Engineer: What surface does the binder cover on this Bradyrhizobium polyketide cyclase?

The target sequence is MADDNNNIRFSTFLRVDPSADELENLWKHFGPRCYRLVWRTPVPIENRLAFGKVFADRRLEITKSGIDPWRVAFTDFGRSLTVSTVFLGLDHRFVGEGPPLLFETIIFGGEHDLDLSRTSTWEGAEAMHARTVEQLRSLKVVK

The starting minibinder is MSFLEKLFKEYRPIFDKIASNYLEENPEEKNPEKIEYEVKRRVMMRLHYDRAPFSDQLIEIGMQIVRRKIAKR

The two are predicted to dock like this:
Amino acid sequence: MADDNNNIRFSTFLRVDPSADELENLWKHFGPRCYRLVWRTPVPIENRLAFGKVFADRRLEITKSGIDPWRVAFTDFGRSLTVSTVFLGLDHRFVGEGPPLLFETIIFGGEHDLDLSRTSTWEGAEAMHARTVEQLRSLKVVK
Amino acid sequence: MSFLEKLFKEYRPIFDKIASNYLEENPEEKNPEKIEYEVKRRVMMRLHYDRAPFSDQLIEIGMQIVRRKIAKR
């Protein structure tokens, strides 16, 4: 739905190799929108160092155990068609008002490749994932 | 170096490689919109797999990289 021209303003005109000042400005505008998970509840992060550690700890857990604590759900239909729903560490509500957009479902492959939906809670993300999977399954009912 | 500086520095070479690999795999593809779409697809898959913060901004960096490579082709 959104065109590329709408995204330029919200990206704060970042260059490929942004300076430390440009990154600081980005963090200033978006940094208060960082979250971590306490169990399945998103909790705001006030300290930039705490966010870096939270992100690093998540990566370490995946490497160590193979379990991603930020994965809500994953469905593999085969034939390079998957649906993946995850927690985002950043609120992606860059415009408008409302609860933070902290969970994301993406379809990879098929007719709906790169279709993306976002929501605010773990439970909402579970429902969003299930609806997406059900919609894709209904397209195969005629087989 | 701040978390953001590390994050963006980490992803720039990854996006460069993604774009280069696509172009090597598809030397006959000349349509810039198709190239951008397929590279965007790979960038989005990587960022989603990594659960990367600032993914919208990182995608834009990836698109600038591929656009520069298309222009040099």

Analyst: It covers hydrophobic patches on the target's helices and strands, bordered by loops and charged residues. The structures are computed, and every binding verdict is a prediction drawn from them, not a measurement. Each design is compared with the reference, the best so far.

Engineer: What does P13->E do in the binder's first helix?

Analyst: Predicted affinity rises, and this becomes the reference. Neither residue holds a contact with the target, so the interface offers no explanation. Removing a proline may steady the helix.

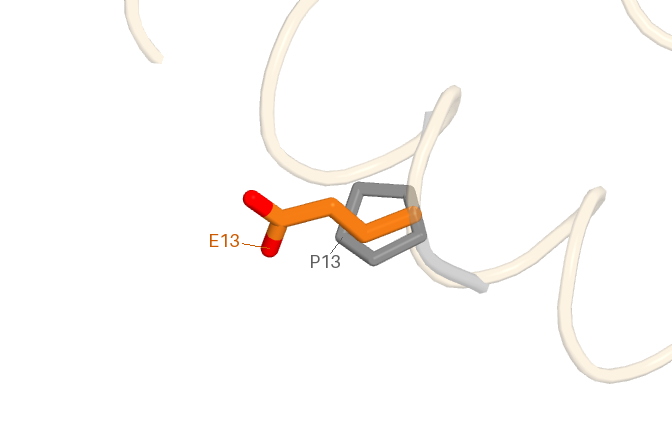
P13->E, with no target residue near enough to draw; close-ups show old side chains in gray, new ones in orange and target residues in blue. In every panel, a dashed line is a polar contact in that particular model; the text counts only contacts that most of the models share.

Engineer: And F54->Y, in the loop before the third helix?

Analyst: Predicted affinity falls. Phenylalanine packs against target L26, F30 and L90, whereas tyrosine hydrogen-bonds to target E104 in a shifted pose. The hydroxyl probably suits that oily patch poorly.

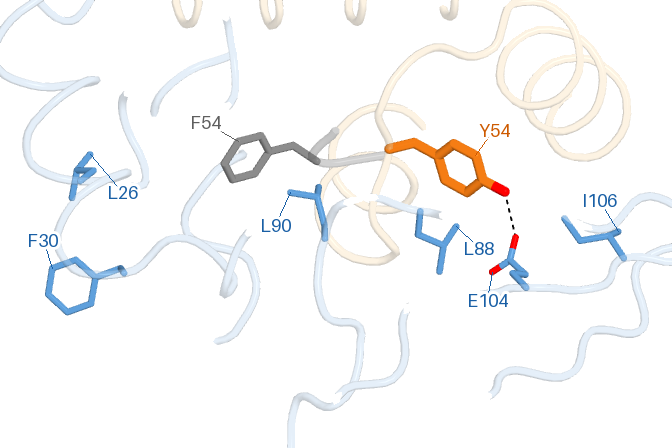
F54->Y with target L26, F30, L90 and E104.

Engineer: What about D56->R in the third helix?

Analyst: It lowers predicted affinity. Aspartate forms a salt bridge with target R118 and rests against F94. Arginine keeps neither contact, plausibly because it brings positive charge toward another arginine.

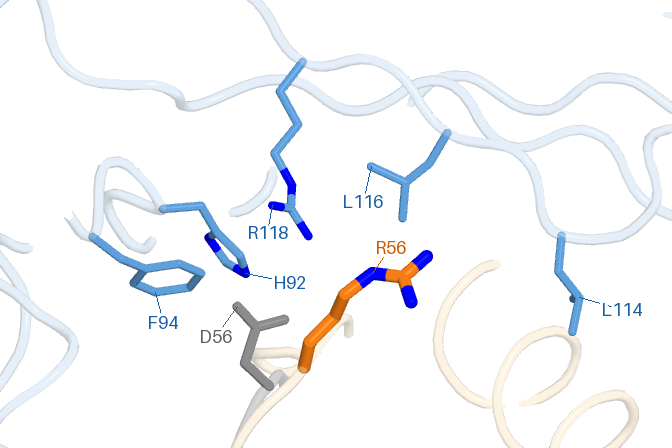
D56->R with target F94 and R118.

Engineer: How does E5->M/Q64->N fare, in the first and third helices?

Analyst: Predicted affinity drops. Methionine keeps target L23 and adds A20, but the shorter asparagine loses glutamine's hydrogen bond to the target's L14 backbone and its packing on V16. The pose also moves, and neither mutation can be blamed alone.

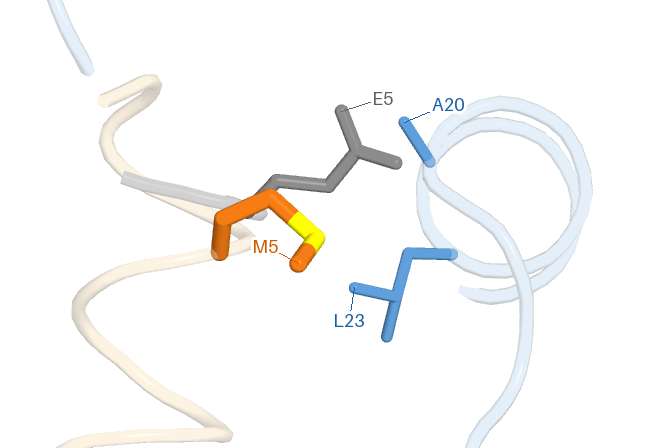
E5->M with target A20 and L23.

Engineer: What happens with D56->Q?

Analyst: There is a fall in predicted affinity. Neutral glutamine only grazes target R118, with no salt bridge. That suggests the negative charge matters, beyond simply avoiding repulsion.

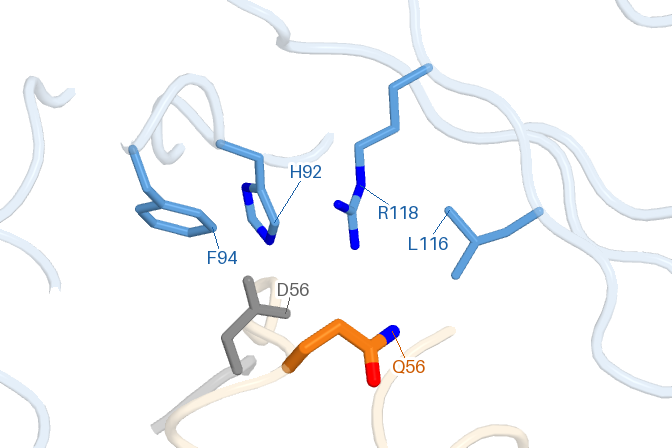
D56->Q with target F94 and R118.

Engineer: And L4->Y/D50->S/Q64->E, across the first helix, loop and third helix?

Analyst: Predicted affinity falls. Tyrosine keeps leucine's contacts with target L23 and W27 and adds hydrogen bonds to the R48 and L49 backbone. Serine, like aspartate, only brushes target R58, while glutamate lets go of L14 and V16. As the binder shifts, its R12 also leaves target D17, so the losses may outweigh the new bonds.

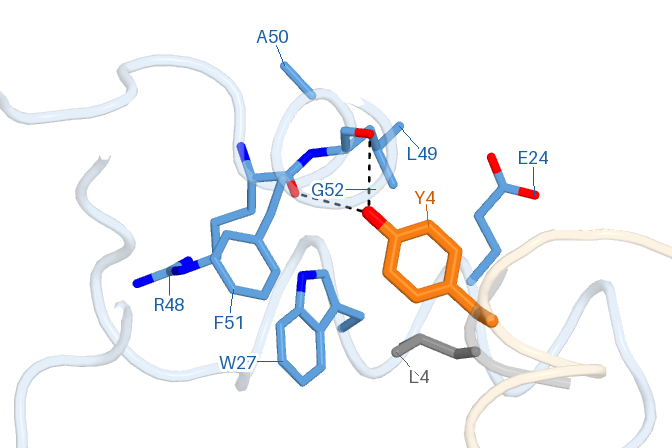
L4->Y with target W27, R48 and L49.

Engineer: What comes of D56->N/Q57->A in the third helix?

Analyst: Predicted affinity falls sharply. Asparagine cannot keep the salt bridge to target R118, and alanine trades glutamine's packing on target L14 and F94 for F10 in an altered pose. Losing neighboring anchors together may explain the size of the drop.

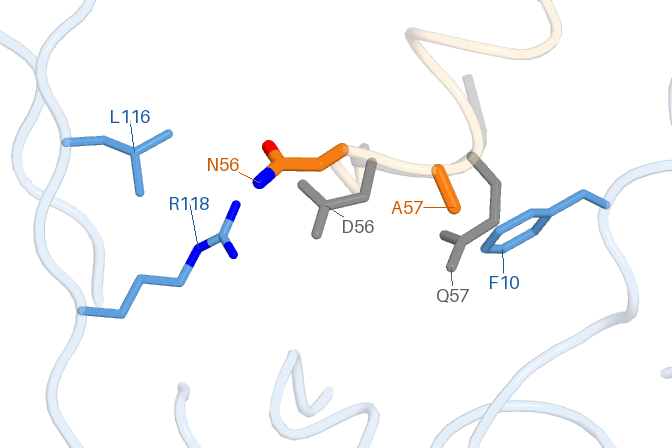
D56->N/Q57->A with target F10, L116 and R118, the old binder overlaid on the new pose.

Engineer: How about F8->K/M44->F/D56->E, one in each helix?

Analyst: This design loses predicted affinity. Lysine abandons phenylalanine's hydrophobic contacts with target L14, L23 and L26, and glutamate misses R118 as the pose changes. The new phenylalanine keeps target L114 and adds I106, which apparently does not compensate.

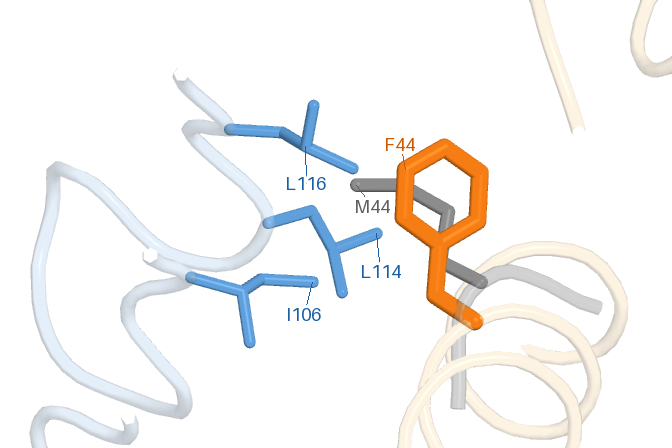
M44->F with target I106 and L114, the old binder overlaid on the new pose.

Engineer: And F15->L/Y49->F/R51->K, in the first helix, second helix and loop?

Analyst: Predicted affinity rises, and all three mutations enter the reference. Position 15 stays off the interface, and position 49 only skims target R58, now also R71. Lysine preserves arginine's salt bridge to target D68 and its packing on R58, W70 and V86. Such similar contacts leave the gain unexplained.

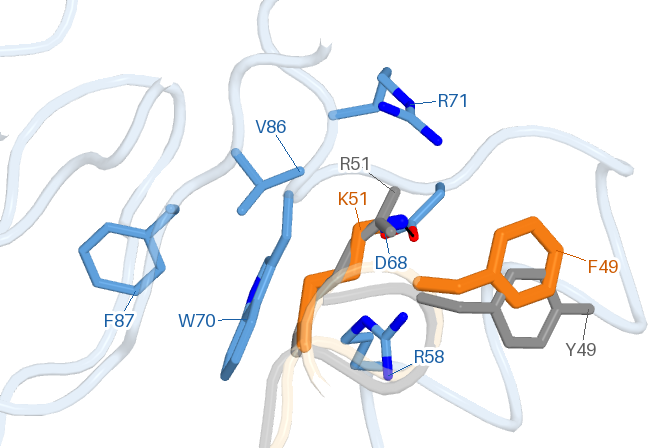
Y49->F/R51->K with target R58, D68, W70, R71 and V86.

Engineer: What does H48->W/I65->D do, in the second and third helices?

Analyst: Predicted affinity plunges, and no reliable binding arrangement emerges. Histidine hydrogen-bonds to target S84 and E104 amid V86, I106 and F108, where tryptophan may be too bulky. Aspartate also replaces isoleucine's hydrophobic contact with target V16 with a charge, so either could be responsible.

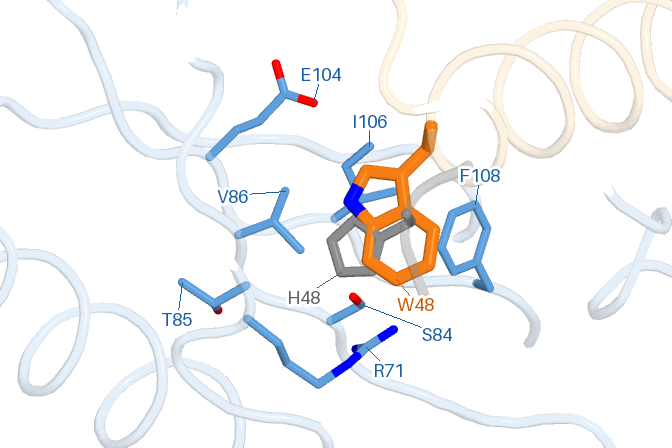
H48->W with target S84, V86, E104, I106 and F108.

Engineer: And H48->Q?

Analyst: Predicted affinity is essentially unchanged, so the reference keeps histidine. Glutamine retains the hydrogen bonds to target S84 and the packing on V86 and I106, but loses E104 and F108. A similarly sized polar residue that reaches S84 seems sufficient.

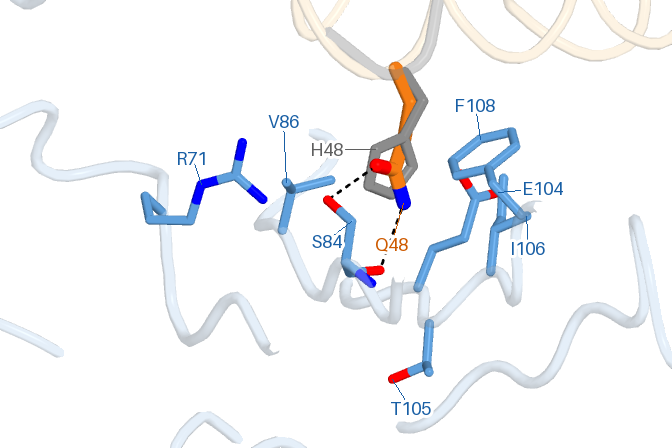
H48->Q with target S84, V86, E104, I106 and F108.

Engineer: What about D50->Q in the loop?

Analyst: It brings a steep fall in predicted affinity. A backbone hydrogen bond to target R58 disappears, and binder F3, F8 and F54 each lose a hydrophobic contact. Since that bond uses the backbone, aspartate may act by shaping the loop.

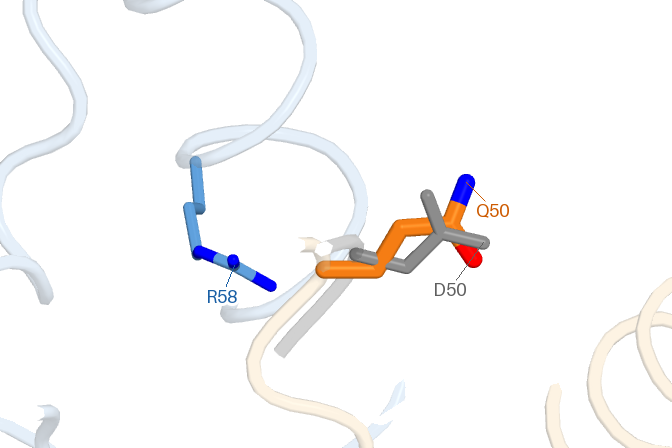
D50->Q with target R58.

Engineer: How does K51->G/S55->A/Q57->E do, in the loop and third helix?

Analyst: Predicted affinity declines. Glycine gives up lysine's packing and its salt bridge to target D68, and alanine loses serine's hydrogen bond to target H92. Glutamate keeps target L14 and adds S11, L26 and a bond to the T12 backbone, seemingly too little in return.

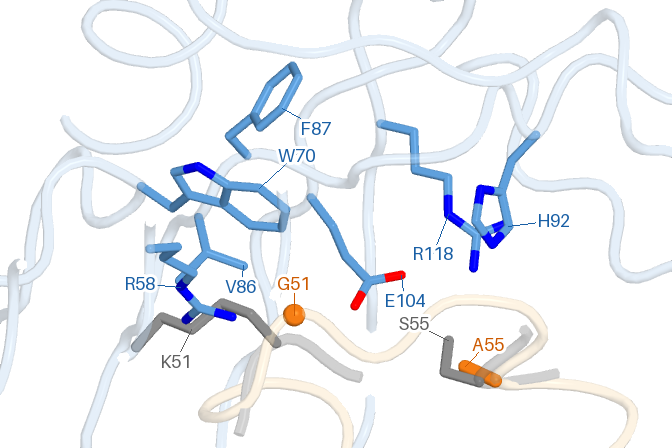
K51->G/S55->A with target R58, W70, V86 and H92.

Engineer: And P53->L/Q64->F, also in the loop and third helix?

Analyst: Predicted affinity falls a long way. Leucine keeps target F51 but exchanges F55 for G89 and L90, while phenylalanine loses glutamine's hold on L14 and V16. The pose shifts, and binder F54 leaves target L26 and L90. Proline may help position that neighboring ring, though its effect is not isolated.

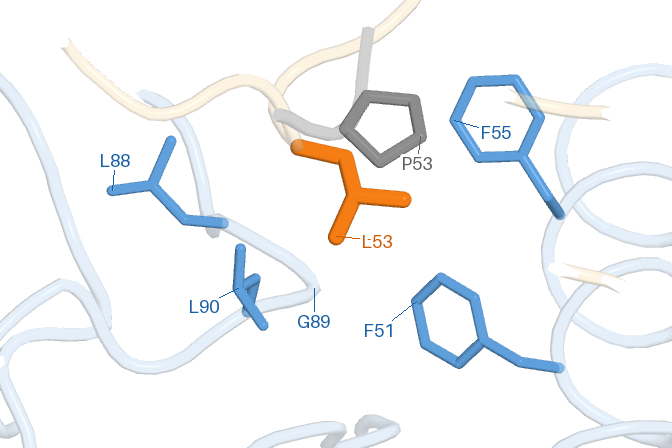
P53->L with target F51, F55, G89 and L90.

Engineer: What is the result of R12->E/Y37->F/I65->M, one per helix?

Analyst: A large drop in predicted affinity. Glutamate bonds to the backbone of target D17, but replaces arginine's salt bridge with like charges side by side. Phenylalanine loses tyrosine's hydrogen bond to target D113, while methionine, like isoleucine, packs on V16. The two polar changes are the likelier causes.

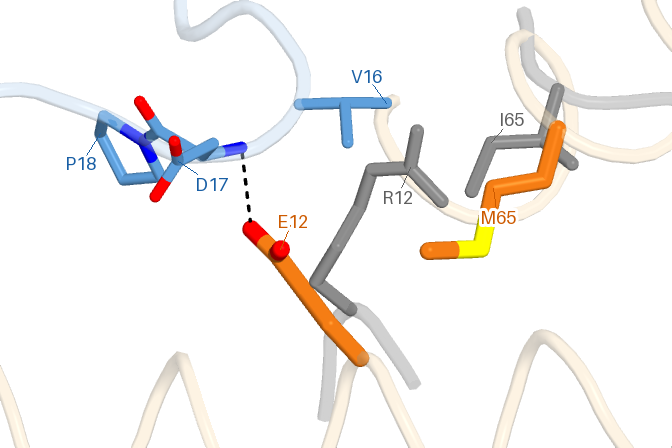
R12->E/I65->M with target V16 and D17.

Engineer: And D50->N/D56->E, in the loop and third helix?

Analyst: Predicted affinity falls, although both the backbone bond to target R58 and the salt bridge to R118 survive. Glutamate rests on target H92 instead of F94. Its extra length or the charge lost at binder position 50 could matter, but the contacts do not settle it.

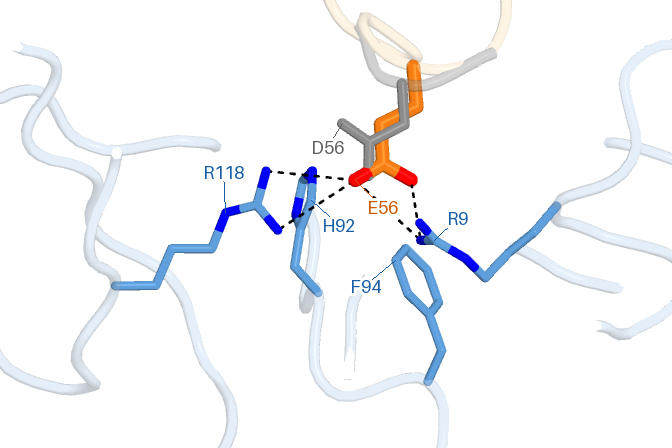
D56->E with target H92, F94 and R118.

Engineer: What does E5->M/K51->P give, in the first helix and loop?

Analyst: Predicted affinity rises, making this the reference. Methionine again adds target A20 to L23. Proline packs on target F55 and L88, giving up the D68 salt bridge but removing a positive charge near R58 and R71. Unlike glycine, it supplies packing and rigidity, which may help. E5->M also appears in an earlier design that falls, so credit remains uncertain.

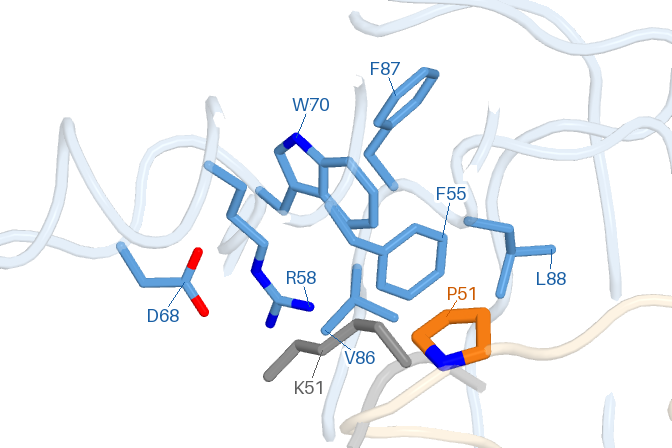
K51->P with target F55, R58, D68, R71 and L88.

Engineer: How about M45->V in the second helix?

Analyst: Predicted affinity falls heavily. Both residues touch target F108, so that contact alone cannot explain it, though binder F3 and L7 lose target L49 and F51. Short, branched valine may fill the space poorly or weaken the helix.

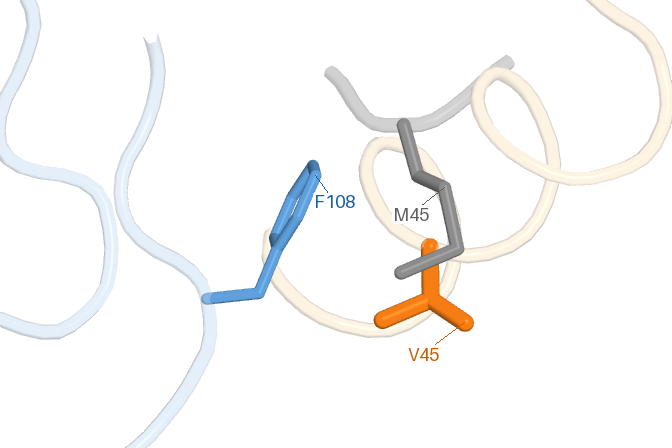
M45->V with target F108.

Engineer: And M5->E/L7->Y/P53->K, in the first helix and loop?

Analyst: Predicted affinity drops steeply. Glutamate loses target A20 and L23, and tyrosine loses leucine's contact with F51. Lysine leaves target W27 and P32, bonding to the Y35 and G89 backbone in a displaced pose. Those bonds appear to be a poor trade for hydrophobic packing.

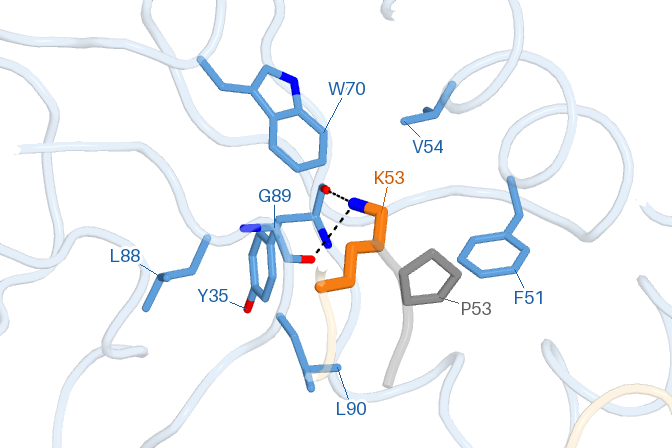
P53->K with target Y35, F51, W70 and G89.

Engineer: Which design is best overall?

Analyst: The one carrying E5->M/P13->E/F15->L/Y49->F/R51->P relative to the start. Its predicted affinity is far higher, and its interface is modelled with confidence.

Its sequence is MSFLMKLFKEYREILDKIASNYLEENPEEKNPEKIEYEVKRRVMMRLHFDPAPFSDQLIEIGMQIVRRKIAKR

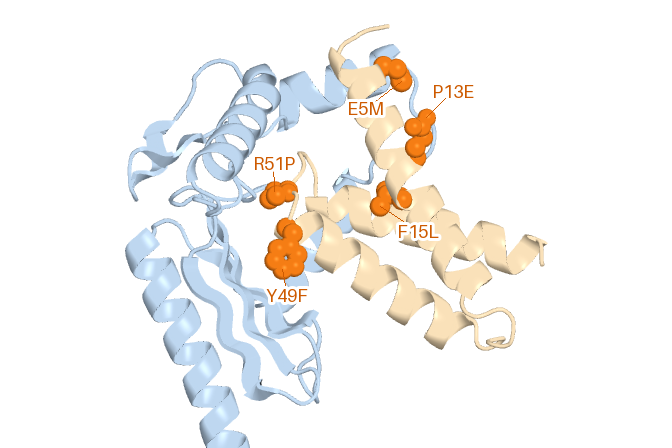
The whole final complex, with the target pale blue, the binder pale orange and side chains changed from the start as orange spheres.

Engineer: So what does this target want from a binder?

Analyst: The predictions favor hydrophobic side chains at binder positions 4, 5, 7 and 8, against target L14, L23, W27 and F51. In the loop they favor aspartate at 50, prolines at 51 and 53, and phenylalanine at 54 against target L26 and F30. On the target's strands, they favor methionine at binder 45 and histidine or glutamine at 48.

The favored polar contacts pair binder D56 with target R118, R12 with D17, and Y37 and R41 with D113, while binder Q64 lies against target V16. The clearest things to avoid are a hydroxyl at 54, valine at 45, glutamine at 50, and neutral or positive residues at 56. Charges at 8 or 65, charge reversal at 12, bulk at 48 and replacing P53 or Q64 also look unfavorable, though that evidence comes from combined mutations.